The target is a STAS domain-containing protein from Micromonosporaceae.

Target sequence: MTATLAVGATLTRADIPALCADLALLLRDHPARVVVIDVAVARPDVVTAEAVARLRLTARRHGSRLVVTGAGPDLVGLLNLLGLGPGDP

Starting nanobody, numbered sequentially along the chain: QVQLQESGGGLVQAGGSLRLSCAASGSDFSKKSYGWYRQAPGKEREFVAGINSLDFALYADSVKGRFTISRDNAKNTVYLQMNSLKPEDTAVYYCAVGAGGSNLSLLASGSGIAYWGQGTQVTVSS

Structure prediction before any mutation:
Amino acid sequence: MTATLAVGATLTRADIPALCADLALLLRDHPARVVVIDVAVARPDVVTAEAVARLRLTARRHGSRLVVTGAGPDLVGLLNLLGLGPGDP
Amino acid sequence: QVQLQESGGGLVQAGGSLRLSCAASGSDFSKKSYGWYRQAPGKEREFVAGINSLDFALYADSVKGRFTISRDNAKNTVYLQMNSLKPEDTAVYYCAVGAGGSNLSLLASGSGIAYWGQGTQVTVSS
């Protein structure tokens, strides 16, 4: 099974715990080495960056590597400033 | 109380593309999880892709990188974009909606389905 999360433009900070719980449950039942997070339509803001950070921690705790795709320049800059990067090269 | 109507199936040559649509009737479309499943002749129905209310998607390994599930809450429609089609993708494709409390893990196991669509045929010629 291959897991991909599309972070939408309407994601709120309040949605982030549910997103992490869904990922945790999925990886427990269907282990994957890589989780892809598509942020192409997400807002380039701190809420999206927080979501990426928390999803990365969740994936790591389940033995998975998180890869971010679709980030525009502003979001890449914000992720880099926070030490998050768009994923492992 | 939910009705699912698939469309977009047909005949296509290997390497081609199709987009399936699943129009859902009823309330609370944006709060539900949906899946695409397929059944080839002589085989059991298998999970293809699922999407939850937060747009978290899960794909069967056989379709990863080639298929994309998405949804449009304004149109109450779930989509399956199928690219780089192979003869092995030939099947009847079904849309399904998860019951209350359903999640991607349950959809992947084929559990927790409230309603099934009637199916649309996809045929990929070599």

All structures and binding effects described here are predicted by computation, and none has been measured.

## Design 1: S105F

The binder's Ser105, in CDR3, hydrogen-bonds to target Asp29. Against the target, the S105F variant is predicted to perform worse than the starting design, which remains the best design so far. No reliable binding arrangement emerges. Phenylalanine has no hydroxyl to offer the carboxylate, and its ring may be too bulky here.

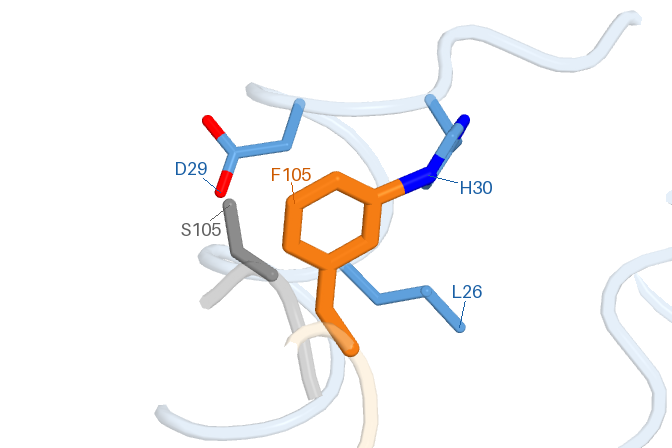
S105F near target Leu26, Asp29 and His30, with the old side chain gray, the new one orange and target residues blue. Here and below, any dashes link polar atoms that lie close in one sampled model; the text follows the consensus of the predictions, so the two can differ.

## Design 2: L54K+D55Y

In the binder's CDR2, Leu54 rests against target Asp15, Ala18 and Leu19, while Asp55 grazes target Ala6. With L54K+D55Y, the nanobody is a looser predicted binder than the starting design, and its placement is uncertain. Lysine may suit the partly nonpolar patch poorly despite the nearby Asp15, but the tyrosine could also be responsible.

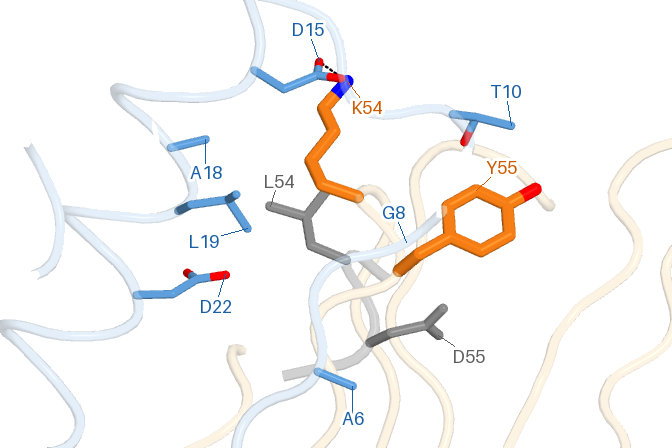
L54K+D55Y among target residues including Ala6, Asp15, Ala18 and Leu19.

## Design 3: S33T+N52T

The binder's Ser33, in CDR1, has no lasting target contact, and Asn52, in CDR2, hydrogen-bonds to target Asp22. Carrying S33T+N52T, the binder outperforms the starting design in predicted binding. This becomes the best design so far, and both mutations are carried forward.

Thr33 stays off the target, and Thr52 only brushes Asp22. The binder's Leu58 leaves target Ala3, but its Asp55 gains a backbone-to-backbone hydrogen bond with target Gly8. The β-branched threonines may settle CDR2 against the target's strand, though neither can be credited alone.

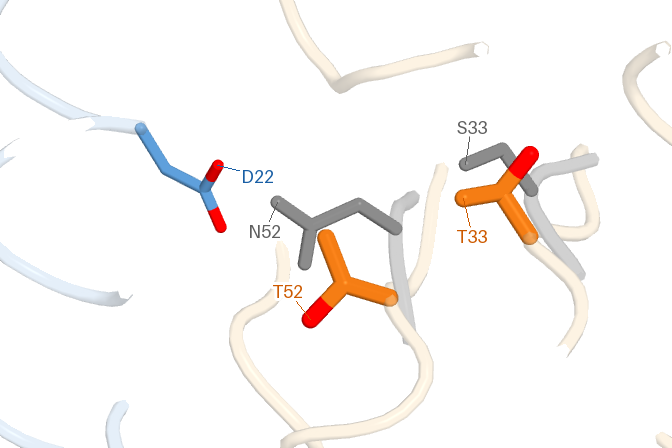
S33T+N52T, with target Asp22.

## Design 4: N103T

The binder's Asn103, in CDR3, makes only glancing contact with target Leu25. The modelled effect of N103T is to weaken binding sharply relative to the best design so far, leaving no dependable placement. So light a contact does not explain the loss. Asparagine may support a loop shape that threonine disfavors.

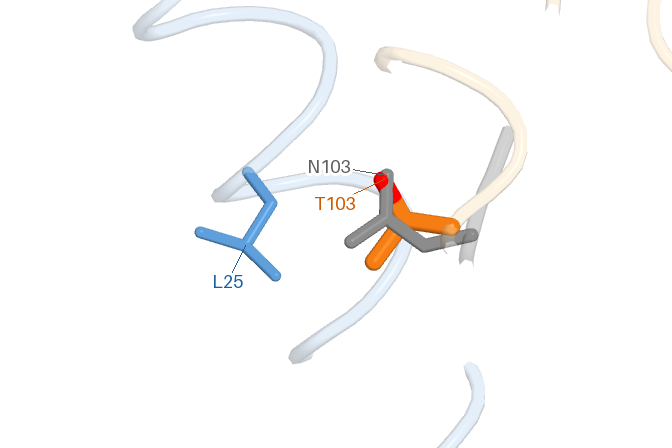
N103T laid onto the earlier design's pose, beside target Leu25.

## Design 5: N103W+S105T

The binder's Asn103 skims target Leu25. Its Ser105 now lies against target Leu26 and hydrogen-bonds to Asp29 and His30, with a backbone hydrogen bond to His30 as well. The N103W+S105T variant is predicted to perform far worse than the best design so far.

The complex cannot be modelled with confidence. Threonine keeps a hydroxyl but adds a methyl group, and tryptophan is much larger than asparagine, so either could disturb this part of CDR3.

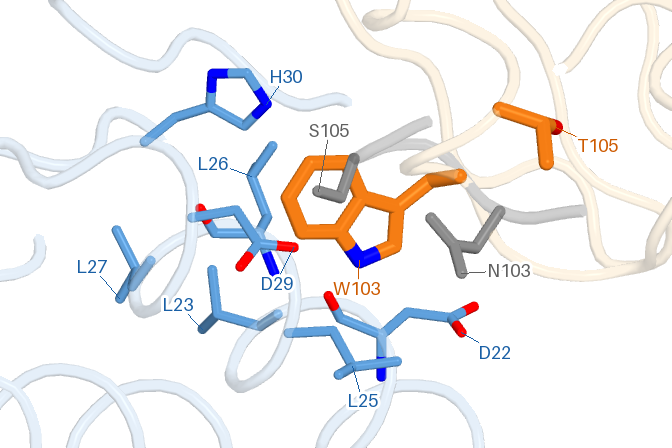
N103W+S105T laid onto the earlier design's pose, near target Leu25, Leu26, Asp29 and His30.

## Design 6: I113D

The binder's Ile113, in CDR3, makes no consistent contact with the target. I113D gives a looser predicted binder than the best design so far.

Asp113 does not reach the target either, yet CDR2 shifts. The binder's Asp55 loses its backbone bond to target Gly8, and its Phe56 trades target Ala6 and Leu19 for Ala3, Thr4 and Leu23. Replacing a hydrophobic side chain with a charge may alter how CDR3 sits on the nanobody, and thus how the whole binder docks.

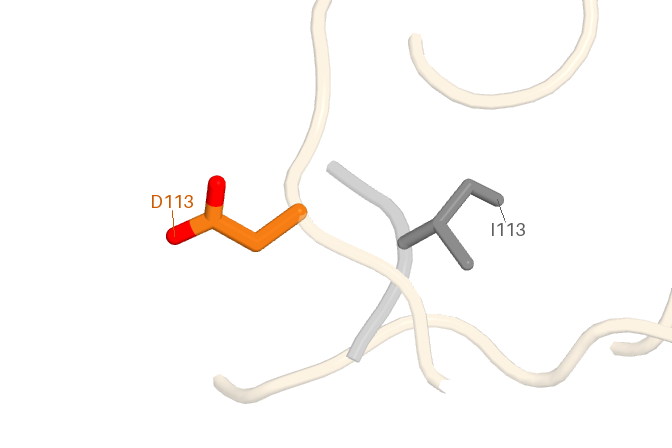
I113D with the old binder laid onto the new pose, and no target residue close enough to draw.

## Design 7: G112P

The binder's Gly112 is another CDR3 residue without a stable target contact. With G112P, the binder underperforms the best design so far in computed binding. Pro112 also stays clear of the target. The binder's Leu58 regains target Ala3, but its Ser105 loses the backbone bond to target His30. Proline's restricted backbone probably changes the loop's path.

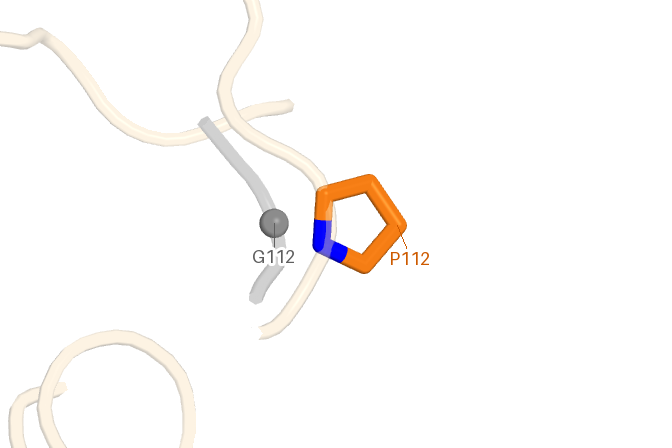
G112P, with no target residue close enough to draw.

## Design 8: L54K+F56S

The binder's Leu54 contacts target Asp15 and Ala18, while Phe56, also in CDR2, nestles among target Leu5, Ala6, Leu19, Asp22 and Ile37. L54K+F56S is expected to weaken binding compared with the best design so far.

The nanobody docks differently, and neither new residue keeps a lasting target contact. Losing both hydrophobic side chains plausibly removes the anchor for CDR2, although their shares cannot be separated.

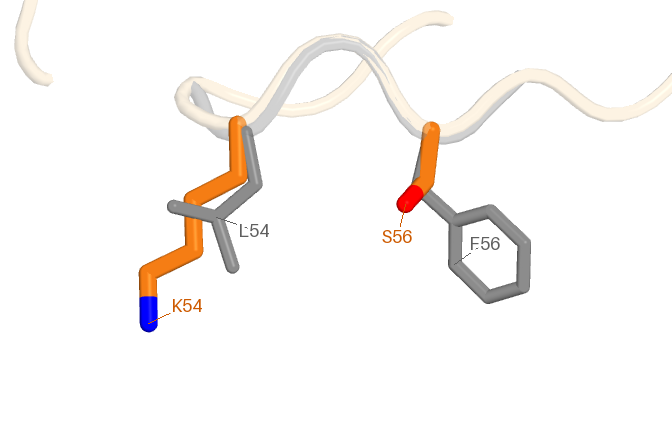
L54K+F56S with the old binder laid onto the new pose, and no target residue close enough to draw.

## Design 9: S102N

The binder's Ser102, in CDR3, has no regular partner on the target. The S102N variant performs worse in the predictions than the best design so far.

Asn102 just reaches target Asp22. The binder's Asp55 moves its backbone bond from target Gly8 to Ala6, its Phe56 swaps target Ala6 for Ala3, and its Leu54 loses target Asp15. Framework Phe47 picks up target Met1. The larger side chain seems to nudge CDR2 into a less favorable alignment.

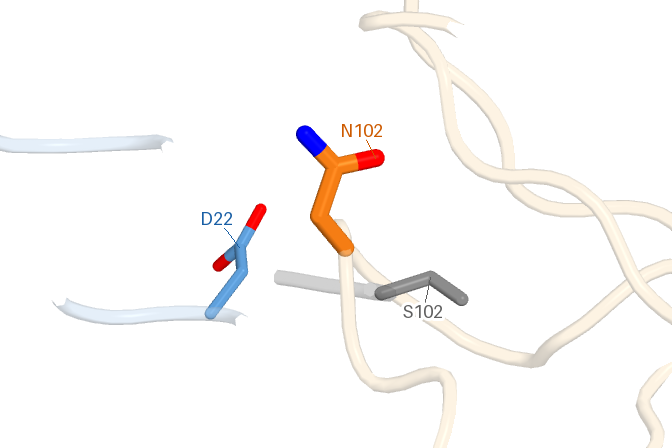
S102N beside target Asp22.

## Design 10: N103S+L104P

In the binder's CDR3, Asn103 lightly touches target Leu25, and Leu104 brushes target Leu5 and Leu26. N103S+L104P yields a much looser predicted binder than the best design so far, with no trustworthy docking. Proline removes a backbone NH and restricts the loop next to the binder's Ser105. However, every replacement of Asn103 has accompanied a large predicted loss, so serine may contribute too.

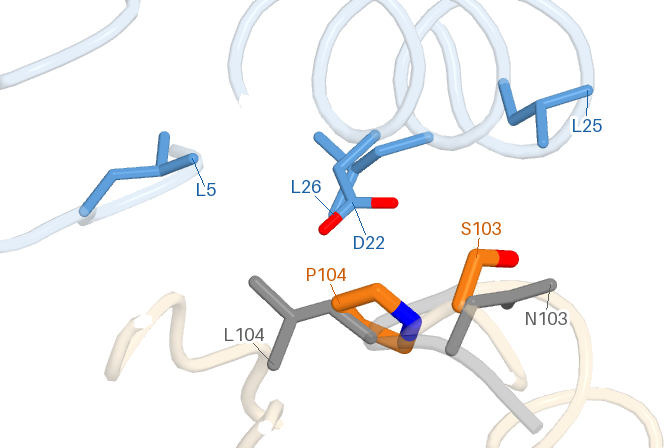
N103S+L104P near target Leu5, Asp22, Leu25 and Leu26.

## Design 11: F56N+S109N

The binder's Phe56 sits among target Leu5, Ala6, Leu19, Asp22 and Ile37, and its Ser109, in CDR3, grazes target His30. Carrying F56N+S109N, the binder falls far short of the best design so far in predicted binding. Its position on the target is unresolved. A small polar amide is a poor substitute for a ring in a mostly hydrophobic pocket, which is the likelier cause, though S109N is not tested alone.

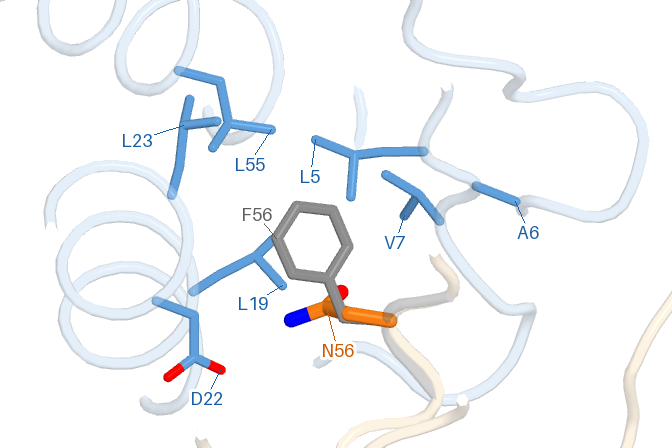
F56N laid onto the earlier design's pose, among target residues including Leu5, Ala6, Leu19 and Asp22.

## Design 12: S105N

The binder's Ser105 leans on target Leu26 and hydrogen-bonds to target Asp29 and His30. The predicted effect of S105N is weaker binding than in the best design so far.

Asn105 keeps the Leu26 contact and the Asp29 bond, and adds a hydrogen bond to the backbone of target Leu25, but it no longer bonds to His30. Polarity alone is apparently not enough: serine's short reach seems better matched to Asp29 and His30 together.

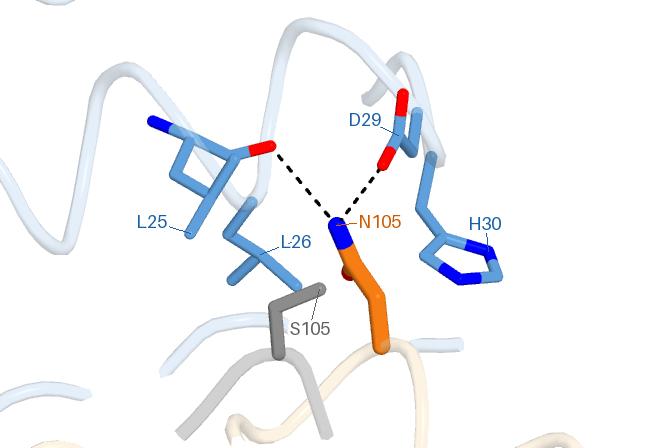
S105N with target Leu25, Leu26, Asp29 and His30.

## Design 13: L54I

The binder's Leu54 lies against Asp15 and Ala18 on the target's helix. The L54I variant is predicted to perform far better than the best design so far. It takes that place, and L54I is carried forward with S33T+N52T.

Ile54 keeps both contacts and also reaches target Leu19, which leucine touched in the starting design. Isoleucine has the same size and hydrophobicity but branches closer to the backbone. That shape probably fits the helix surface more snugly and may steady the CDR2 turn.

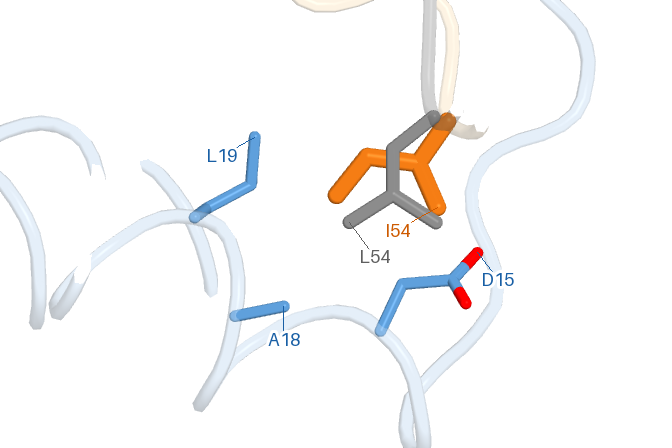
L54I against target Asp15, Ala18 and Leu19.

## Design 14: F56L

The binder's Phe56 now contacts target Leu5, Ala6, Val7, Leu19, Asp22 and Ile37. F56L makes the nanobody a much looser predicted binder than the best design so far.

Leu56 retains only Leu5, Leu19 and Asp22. The binder's Tyr59 loses its backbone bond with target Thr4, and its Ser105 loses close packing with target Asp29 and the backbone bond to His30. Leucine is hydrophobic but probably too small to fill the space between the target's strand and helix.

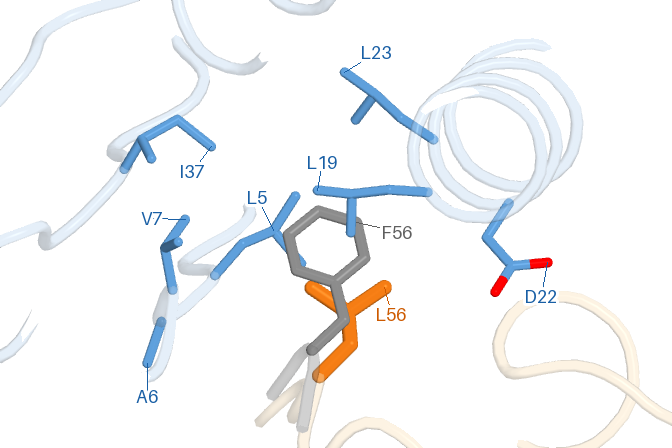
F56L among target residues including Leu5, Ala6, Val7, Leu19, Asp22 and Ile37.

## Design 15: L58S

The binder's Leu58, in CDR2, bridges target Leu5 and Leu26. With L58S, the binder greatly underperforms the best design so far in modelled binding, and no convincing complex forms. Serine is short and polar, so it likely leaves those target leucines without their hydrophobic cover.

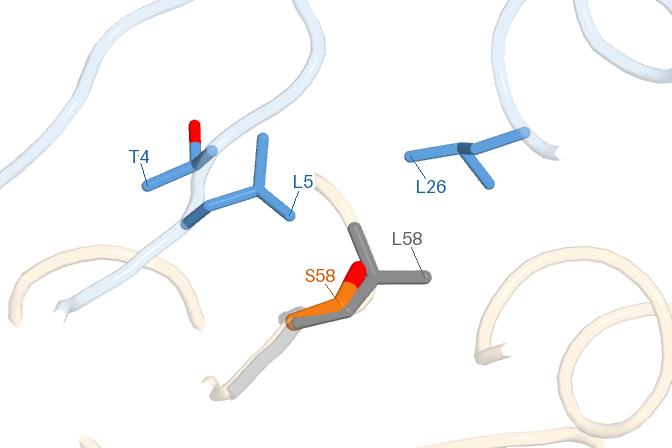
L58S laid onto the earlier design's pose, near target Thr4, Leu5 and Leu26.

## Design 16: L58N+S105G

The binder's Leu58 covers target Leu5 and Leu26. Its Ser105 presses against target Leu25 and Asp29, hydrogen-bonds to Asp29 and makes a backbone bond to His30. L58N+S105G is predicted to weaken binding greatly relative to the best design so far.

The docking is again uncertain. Asparagine brings a polar group to a greasy patch, while glycine gives up the hydroxyl and adds flexibility. Either could account for the loss.

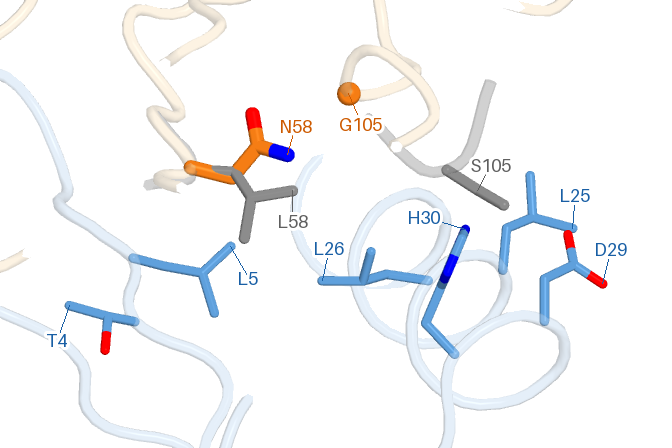
L58N+S105G laid onto the earlier design's pose, near target Leu5, Leu25, Leu26, Asp29 and His30.

## Design 17: A57V

The binder's Ala57, in CDR2, pairs with target Ala6 through a backbone-to-backbone hydrogen bond. The A57V variant is predicted to perform far worse than the best design so far.

Val57 keeps that bond and adds side-chain contact with Ala6, but the neighboring Phe56 loses target Ala6 and Ile37. The extra bulk appears to unseat the ring, gaining a surface contact at the cost of deeper ones.

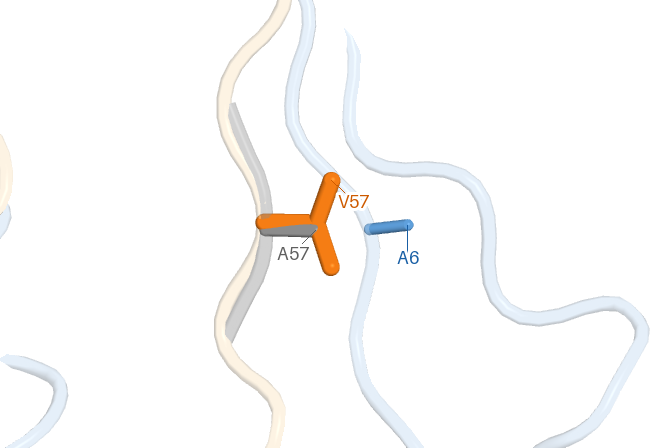
A57V beside target Ala6.

## What this target wants from a binder

The best design overall is design 13, which carries S33T+N52T+L54I. It is predicted to bind far better than the starting nanobody, with a confidently modelled interface.

Final sequence: QVQLQESGGGLVQAGGSLRLSCAASGSDFSKKTYGWYRQAPGKEREFVAGITSIDFALYADSVKGRFTISRDNAKNTVYLQMNSLKPEDTAVYYCAVGAGGSNLSLLASGSGIAYWGQGTQVTVSS

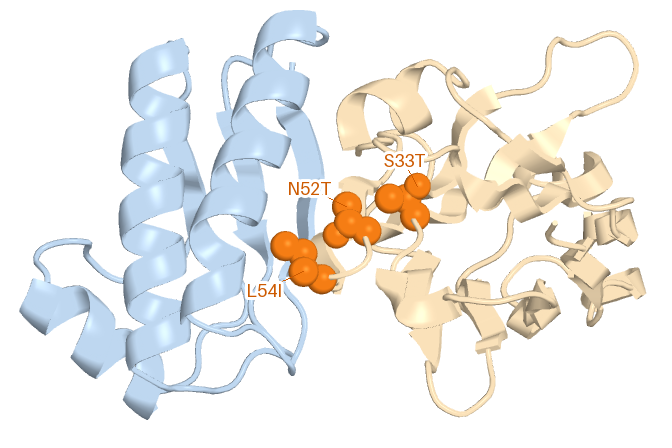
The whole final complex, with the target pale blue, the binder pale orange and the side chains that differ from the start as orange spheres.

The predictions favor a CDR2 that runs along the target's strand, with the backbones of binder Asp55, Ala57 and Tyr59 bonded to target Gly8, Ala6 and Thr4, respectively. Framework Lys64 also contacts that threonine. Hydrophobic binder side chains complete the fit: isoleucine at 54 against target Asp15, Ala18 and Leu19, a large phenylalanine ring at 56 between strand and helix, and leucine at 58 across target Leu5 and Leu26. Position 57 is best left small, and the threonines at 33 and 52 are favored as a pair.

In CDR3, the predictions favor a compact serine at 105, bonded to target Asp29 and His30, with binder Ala108 and Ser109 also engaging that histidine.

They disfavor polar replacements at the binder's hydrophobic anchors, a smaller side chain at 56, and added bulk at 57 or 105. They also favor keeping binder Ser102, Asn103, Gly112 and Ile113, which touch the target little or not at all but may hold CDR3 in shape.